# Nanobody replacements against a THUMP domain-containing protein

The target is a THUMP domain-containing protein, and the sequence used here may be just one of its domains. The site spans parts of its helices and neighboring loops.

Target sequence: MTDIEAAIREAFEHTEYDLGSVAVNRRQVRVPVIEEGADPDALRAVIEEALGADALATVTVTTERIAGEDTVGTVVSFRYRG

Starting nanobody (VHH): QLQLVETGGGLVKPGGSLRLSCVVSGFVSRFLALAWVRQAPGKELEWVSSIRLDGNIKYYEDSVKGRFTISTDNAKNTLYLQMSSLKPEDTAVYYCARVKRRGNRDYYTHWGQGTQVTVSS

Here is the predicted structure of the unmutated complex.
Amino acid sequence: MTDIEAAIREAFEHTEYDLGSVAVNRRQVRVPVIEEGADPDALRAVIEEALGADALATVTVTTERIAGEDTVGTVVSFRYRG
Amino acid sequence: QLQLVETGGGLVKPGGSLRLSCVVSGFVSRFLALAWVRQAPGKELEWVSSIRLDGNIKYYEDSVKGRFTISTDNAKNTLYLQMSSLKPEDTAVYYCARVKRRGNRDYYTHWGQGTQVTVSS
Repeated sequence: MTDIEAAIREAFEHTEYDLGSVAVNRRQVRVPVIEEGADPDALRAVIEEALGADALATVTVTTERIAGEDTVGTVVSFRYRG
Repeated sequence: QLQLVETGGGLVKPGGSLRLSCVVSGFVSRFLALAWVRQAPGKELEWVSSIRLDGNIKYYEDSVKGRFTISTDNAKNTLYLQMSSLKPEDTAVYYCARVKRRGNRDYYTHWGQGTQVTVSS
């Protein structure tokens, strides 16, 4: 588990949200939340608590079917600049 | 090390009121979700009410709607359940629990030790 993934998982542990498989490829990060229609601003705030207020660039939030789940998730993708 | 401690239970007559408290300690996020869950003698655990702190979104089991109110005091890290118009069937141990959501299902990861509520003549 990368340091980025570990920080994200720790921050989400203290929330109502549950995660799928977090992906980190160099500075590109993908955070799947196993809840359809989760509030993008809330998810961004949790990630910012984990990584720092200015650590996120090029943030996109999408709705995607998550492998191994019987529901769609809310996926936050961003470039880490920290 | 999220910890939950319930207080405020007791003996009350039908039609009476009682306020339960759950003091939450350890790391507390504004994105936390909390619930009251009860267990009557010889019965399964029964969800009573939940709150999502972000947006102050409250949910109630049908049999308690209009009689119970869930709330929080963020300054004291305390969850409340205000119970009124109490009935004998509300007799149970009431637990405070931390809620996680996965898909369309909720599950509980941290529990208090419970507080007894007895509604009897």

All structures and outcomes here come from computation, and none is a measurement of binding. Residues are numbered sequentially along each chain, without an antibody numbering scheme.

At the start, the binder's CDR1 loop lies against target His14, Thr15 and the helix around Ala45. CDR2 approaches target Glu16 and Asp39, while CDR3 follows target Phe12 to Leu19 and reaches Ile34, Glu35 and Glu69. Each variant is made from and compared with the best design so far, called the reference.

## G103S

What happens when serine replaces Gly103 in CDR3?

Result: G103S is predicted to be tolerated, and the reference stays. Serine keeps the backbone hydrogen bond to target Ile34 and adds contact with Thr71. Binder Asn104 gains a hydrogen bond to the target backbone while Arg102 loses one, so the changes may cancel.

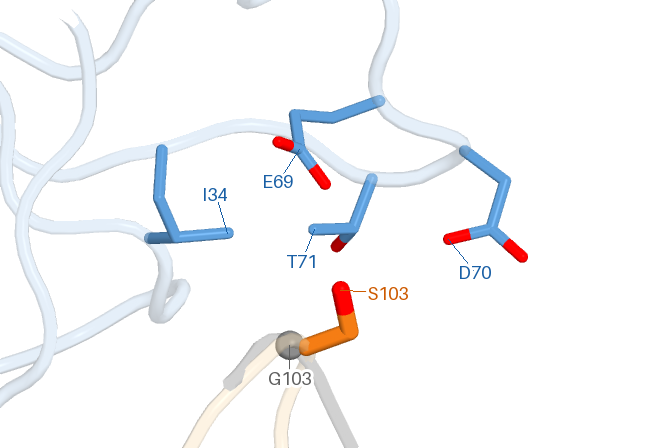
G103S is shown with the old side chain in gray, the new in orange, and target Ile34, Glu69, Asp70 and Thr71 in blue. In every panel, a dashed line is a polar contact in that particular model; the text counts only contacts that most of the models share.

## K100R and R102L

How does CDR3 fare with arginine at 100 and leucine at 102?

Result: The pair is a large predicted loss. In the reference, binder Lys100 hydrogen-bonds to the backbone of target Phe12, Glu13, Thr15 and Tyr17, and Arg102 forms salt bridges with target Asp18 and Glu69. The variant cannot be placed reliably, so poor fit at 100 and lost charge at 102 are only possible causes.

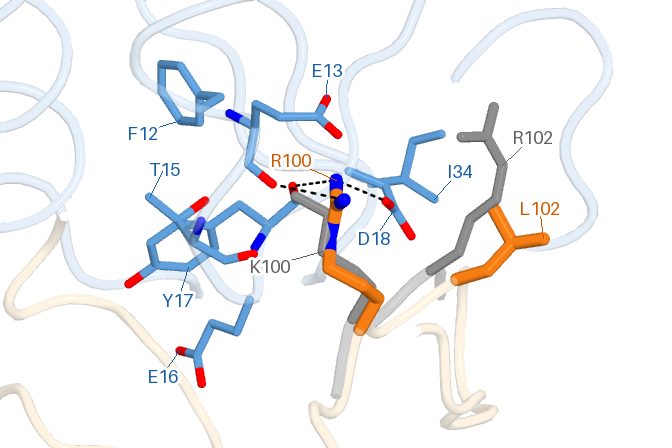
K100R and R102L are shown with target Phe12, Glu13, Thr15 to Asp18, and Ile34.

## R52M

What does methionine do in place of Arg52 in CDR2?

Result: Computed binding goes down sharply. Arginine rests against target Glu16 and forms a salt bridge with it, whereas methionine only grazes it. Binder Arg102 also loses its hydrogen bond to target Leu19. A long neutral side chain apparently cannot stand in for the positive charge.

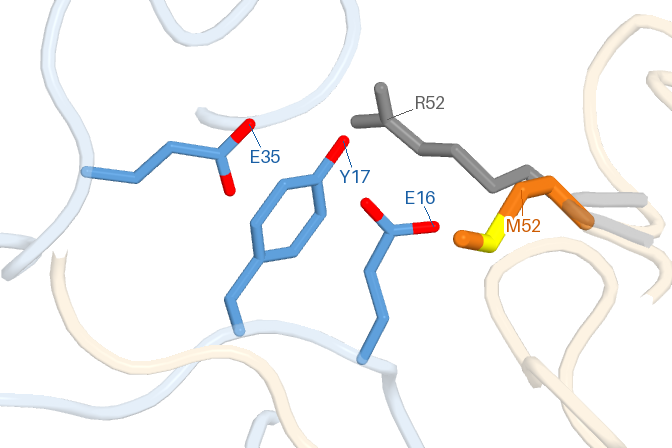
R52M is shown beside target Glu16, Tyr17 and Glu35.

## D54F

What if Asp54 in CDR2 becomes phenylalanine?

Result: D54F is predicted to be advantageous, and this variant becomes the reference. Aspartate sits near the like charge of target Asp39, while phenylalanine lies against Asp41 and Ala42 on the target helix. Relieving repulsion and covering that surface probably both help. Among other shifts, binder Arg30 gains a salt bridge to target Glu49, and binder Arg98 loses its bridge to Glu13.

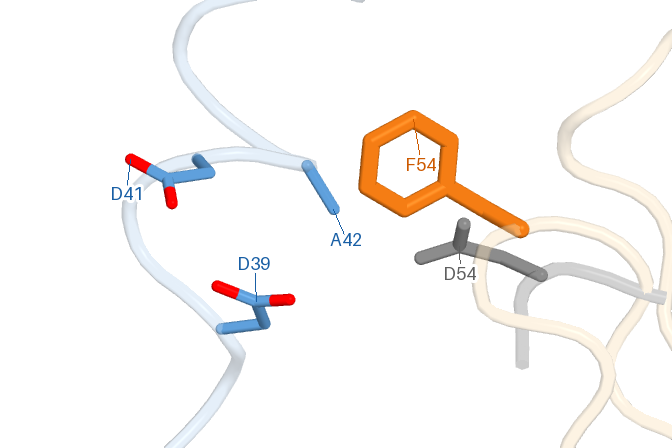
D54F is shown with target Asp39, Asp41 and Ala42.

## F31M and A33R

How do methionine at 31 and arginine at 33 affect CDR1?

Result: Together they are expected to reduce affinity greatly. Binder Phe31 normally nestles among target Thr15, Ala45, Val46 and Glu49, and the small binder Ala33 sits against target Glu16. The variant has no dependable modelled position. Losing the ring or crowding position 33 could be responsible.

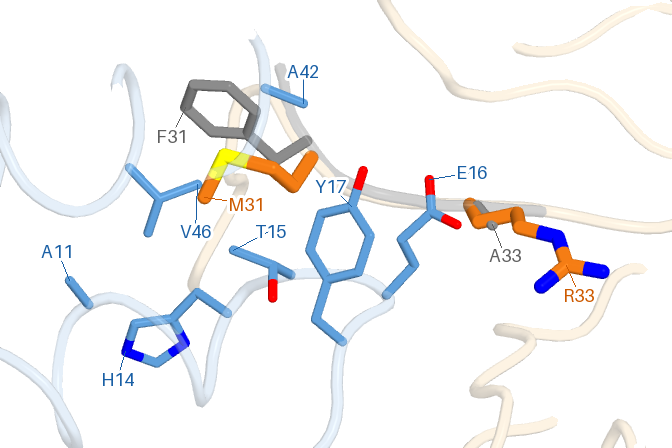
F31M and A33R are laid onto the reference pose, near target His14 to Tyr17, Ala42 and Val46.

## R52N and R102K

What follows from asparagine at 52 in CDR2 and lysine at 102 in CDR3?

Result: This variant is far inferior by the score. In the reference, binder Arg52 pairs with target Glu16 and Glu35, and binder Arg102 with target Asp18 and Glu69. The new complex is too uncertain to read. Removing the charge at 52 is a plausible cause, as with R52M, but the lysine's effect cannot be separated.

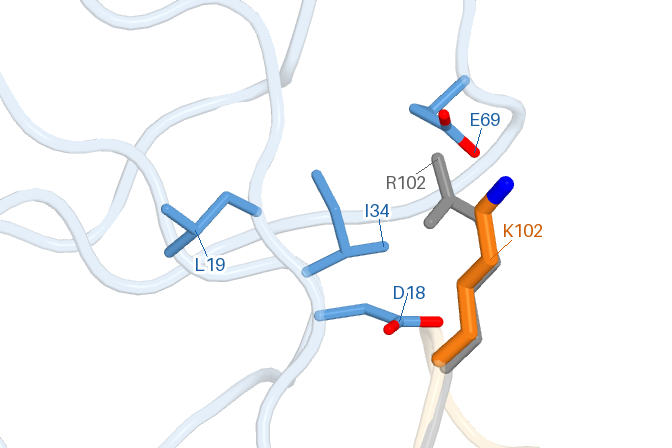
R102K is laid onto the reference pose, with target Asp18, Leu19, Ile34 and Glu69.

## A33S and G55K

What comes of serine at 33 in CDR1 and lysine at 55 in CDR2?

Result: Computed binding goes up, and both replacements enter the reference. Serine touches target Glu16 as alanine does. Glycine at 55 has no lasting contact, but lysine reaches along target Asp39 and Asp41 and forms salt bridges with them, a natural match for this acidic patch. Binder Phe54 also reaches target Ala45, and binder Lys100 pairs with target Asp18 while losing its bond to Phe12.

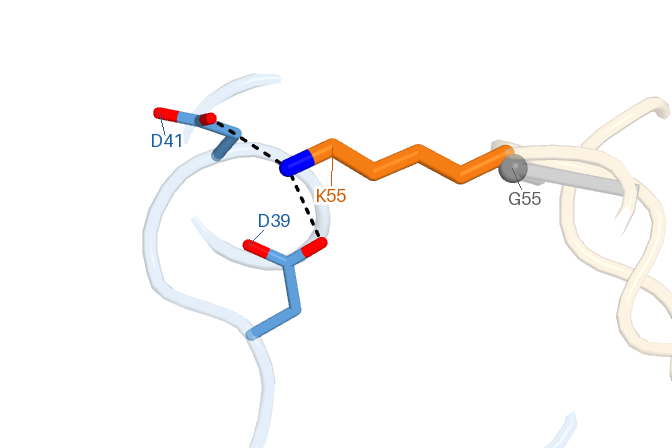
G55K is shown with target Asp39 and Asp41.

## R30P and K55G

What if CDR1 takes proline at 30 while CDR2 returns to glycine at 55?

Result: The combination is predicted to be severely damaging. It removes the salt bridges from binder Arg30 to target Glu49 and from binder Lys55 to target Asp39 and Asp41. Neither new residue keeps a consistent contact, and proline may also constrain the CDR1 backbone.

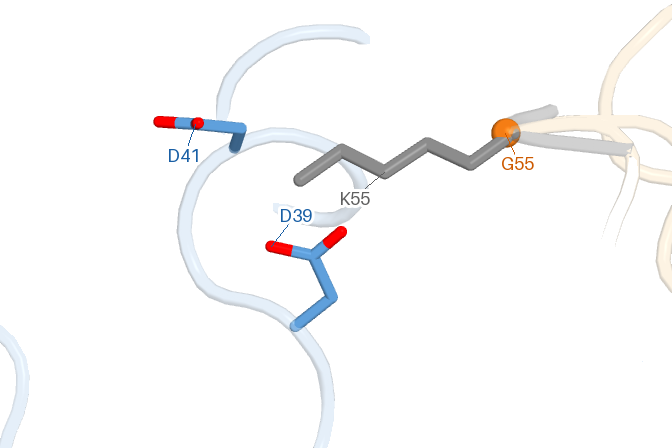
K55G, from the paired variant, is shown with target Asp39 and Asp41.

## K55G

How does K55G fare on its own?

Result: It is a predicted loss. Glycine gives up the salt bridges to target Asp39 and Asp41, and since binder Ser33 remains, this isolates a contribution from Lys55. The decline is smaller than with R30P included, which suggests that the proline replacement carries its own cost.

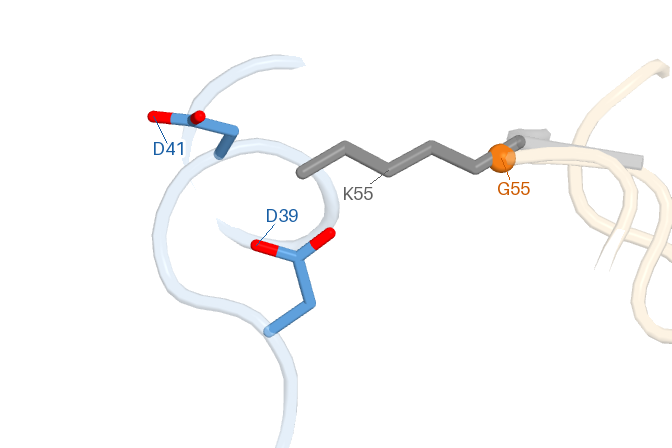
K55G alone is shown with target Asp39 and Asp41.

## F27Y and R30L

What do tyrosine at 27 and leucine at 30 do in CDR1?

Result: They are expected to reduce affinity. Tyrosine keeps phenylalanine's contact with target His14, but leucine cannot reproduce arginine's salt bridge to target Glu49, and binder Phe31 also loses touch with that glutamate. The missing charge seems the likelier cause, though neither replacement is tested alone.

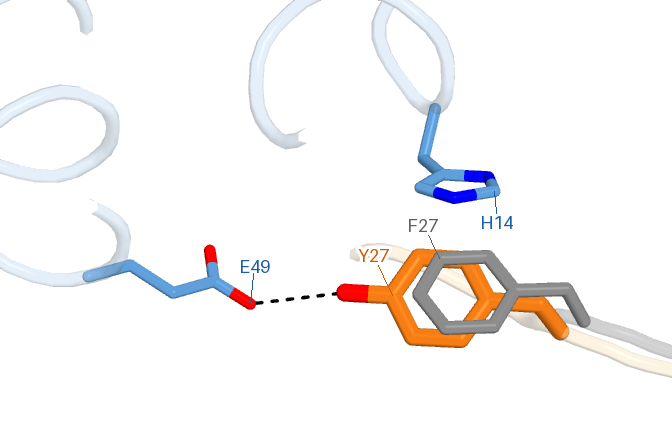
F27Y is shown with target His14 and Glu49.

## K100T and R101D

How does CDR3 respond to threonine at 100 and aspartate at 101?

Result: Computed binding goes down steeply. Threonine only skims target Thr15 to Asp18, where lysine makes hydrogen bonds to the backbone and a salt bridge. Aspartate keeps the backbone bond to target Glu16, but loses arginine's salt bridge there and puts negative charge beside target Glu35. Both replacements plausibly weaken the match to these acidic loops.

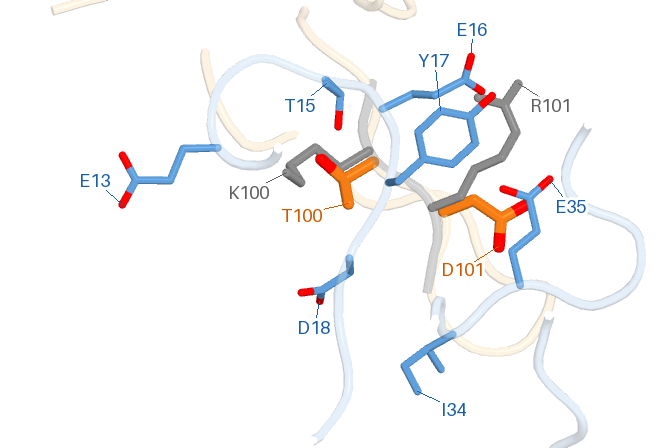
K100T and R101D are shown with target Glu13, Thr15 to Asp18, Ile34 and Glu35.

## F27V and R102V

What happens with valine at both 27 in CDR1 and 102 in CDR3?

Result: The variant is inferior by the score. Binder Val27 still meets target His14, and Val102 still meets target Asp18 and Ile34. However, arginine's salt bridges to target Asp18 and Glu69 disappear, and binder Lys100 and Tyr107 lose their polar bonds to Asp18. That disrupted network may explain the decline, although the smaller residue at 27 could contribute.

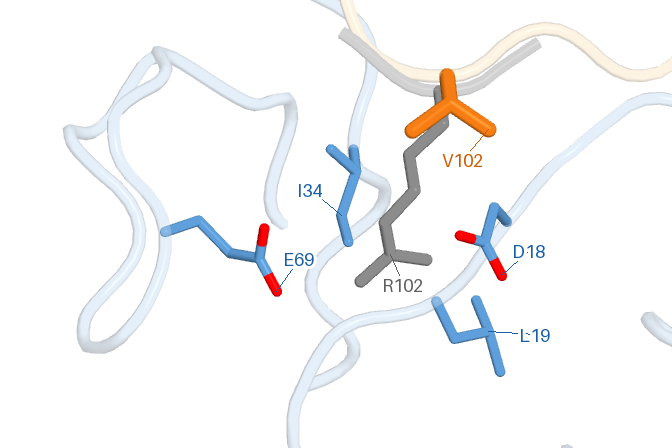
R102V is shown with target Asp18, Leu19, Ile34 and Glu69.

## F31L and G103P

What is the effect of leucine at 31 in CDR1 with proline at 103 in CDR3?

Result: The predicted loss is large. Leucine stays against target Thr15 but lacks phenylalanine's contacts with Ala45, Val46 and Glu49, and binder Arg30 loses its salt bridge. Proline touches target Ile34 and Thr71 without glycine's backbone bond to Ile34, perhaps because it has no amide hydrogen. Either replacement could account for the drop.

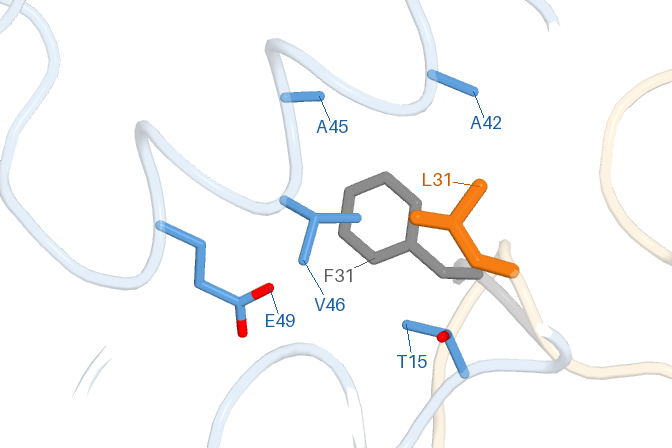
F31L is shown with target Thr15, Ala42, Ala45, Val46 and Glu49.

## K55R

What if arginine replaces Lys55 in CDR2?

Result: Computed binding is essentially unchanged, and the reference keeps lysine. Arginine preserves the salt bridges to target Asp39 and Asp41, though it lies less snugly against them. Positive charge within reach of these aspartates seems to matter more than exact shape.

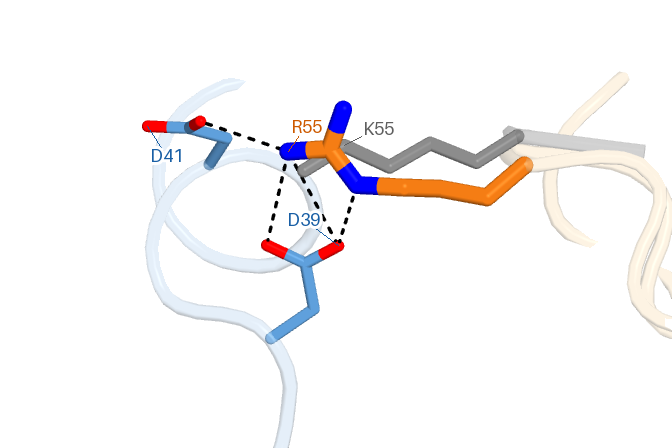
K55R is shown with target Asp39 and Asp41.

## L32M and G103Y

How do methionine at 32 in CDR1 and tyrosine at 103 in CDR3 fare?

Result: The pair is expected to enhance affinity, and both join the reference. Methionine, like leucine, hardly reaches the target. Tyrosine keeps glycine's backbone bond to target Ile34, spreads over Ile34, Glu69 and Thr71, and hydrogen-bonds to Glu69. Binder Asn104 also settles against target Glu35 and Glu36. These contacts point toward tyrosine, but no variant isolates it.

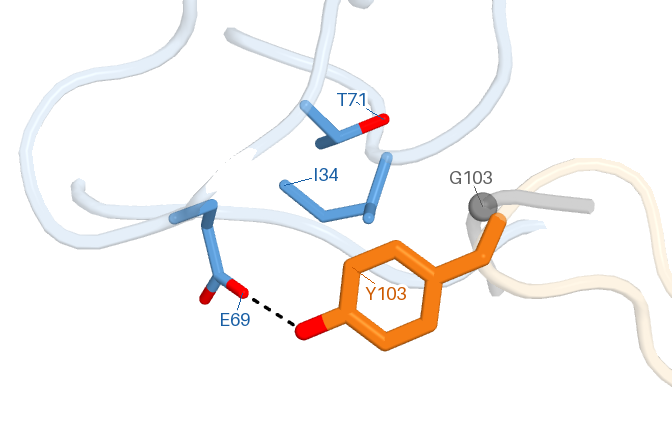
G103Y is shown with target Ile34, Glu69 and Thr71.

## F31L and V99P

What does leucine at 31 in CDR1 do alongside proline at 99 in CDR3?

Result: This pairing is predicted to be highly damaging. Leucine retains target Ala45 and Val46, but loses Thr15, Glu49 and the backbone bond to Glu16. Position 99 only brushes target Glu16 before and after, yet neighboring binder Arg98 and Lys100 lose polar bonds. Proline may distort CDR3 while leucine fills the aromatic site incompletely.

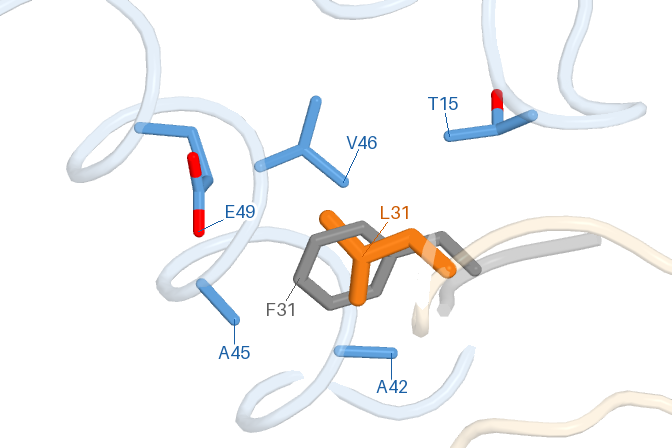
F31L, from the variant with V99P, is shown with target Thr15, Ala42, Ala45, Val46 and Glu49.

## K55H and N104H

What happens with histidine at both 55 in CDR2 and 104 in CDR3?

Result: By the score, the variant is greatly inferior. Histidine, mostly neutral at physiological pH, touches target Asp39 from position 55 but lacks lysine's salt bridges. At 104 it loses asparagine's contact with target Glu35 and Glu36, including a hydrogen bond to the Glu36 backbone. Both losses probably contribute.

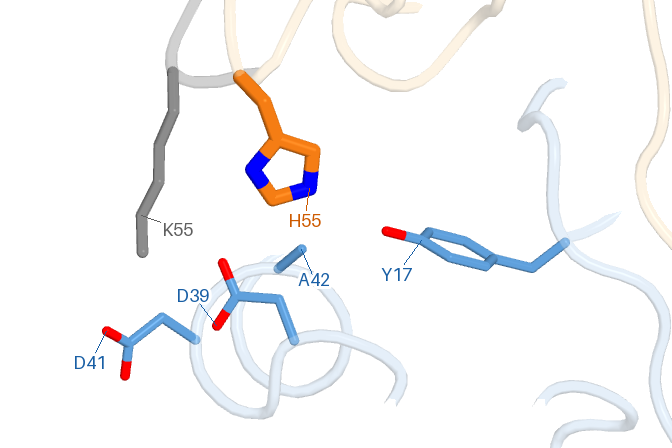
K55H is shown with target Tyr17, Asp39, Asp41 and Ala42.

## The final design

The best design overall carries L32M, A33S, D54F, G55K and G103Y. It is far superior to the start by the score, and its interface is modelled with confidence.

Final sequence: QLQLVETGGGLVKPGGSLRLSCVVSGFVSRFMSLAWVRQAPGKELEWVSSIRLFKNIKYYEDSVKGRFTISTDNAKNTLYLQMSSLKPEDTAVYYCARVKRRYNRDYYTHWGQGTQVTVSS

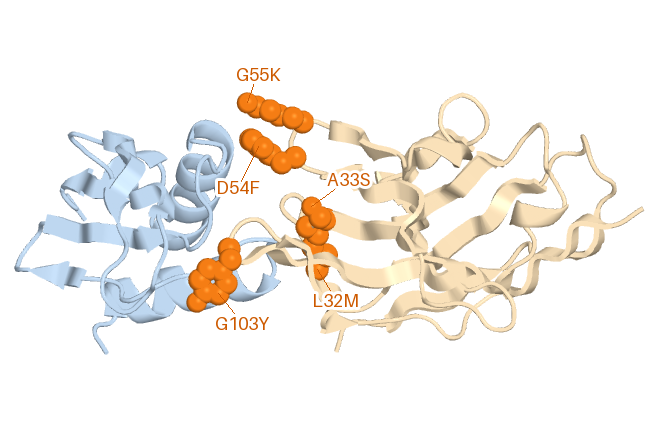
The final complex shows the target in pale blue and the binder in pale orange, with side chains that differ from the start as orange spheres.

## What does this target want from a binder?

The predictions favor long, positive side chains facing the target's acidic residues: binder Arg30 at Glu49, Arg52 and Arg101 around Glu16 and Glu35, and Arg102 at Asp18 and Glu69. Either lysine or arginine at 55 suits target Asp39 and Asp41, while binder Lys100 engages both Asp18 and the nearby target backbone.

They also favor aromatic coverage, with binder Phe31 spanning target Thr15 and the adjacent helix, and Phe54 on that same helix. Binder Tyr103, introduced together with Met32, covers target Ile34, Glu69 and Thr71, and binder Asn104 holds the neighboring target loop.

The predictions weigh against neutralizing the charged positions or placing aspartate near the target's own acids. Less certainly, because these replacements come in pairs, they also disfavor losing the ring at 31, a bulky residue at 33, and proline at 30, 99 or 103.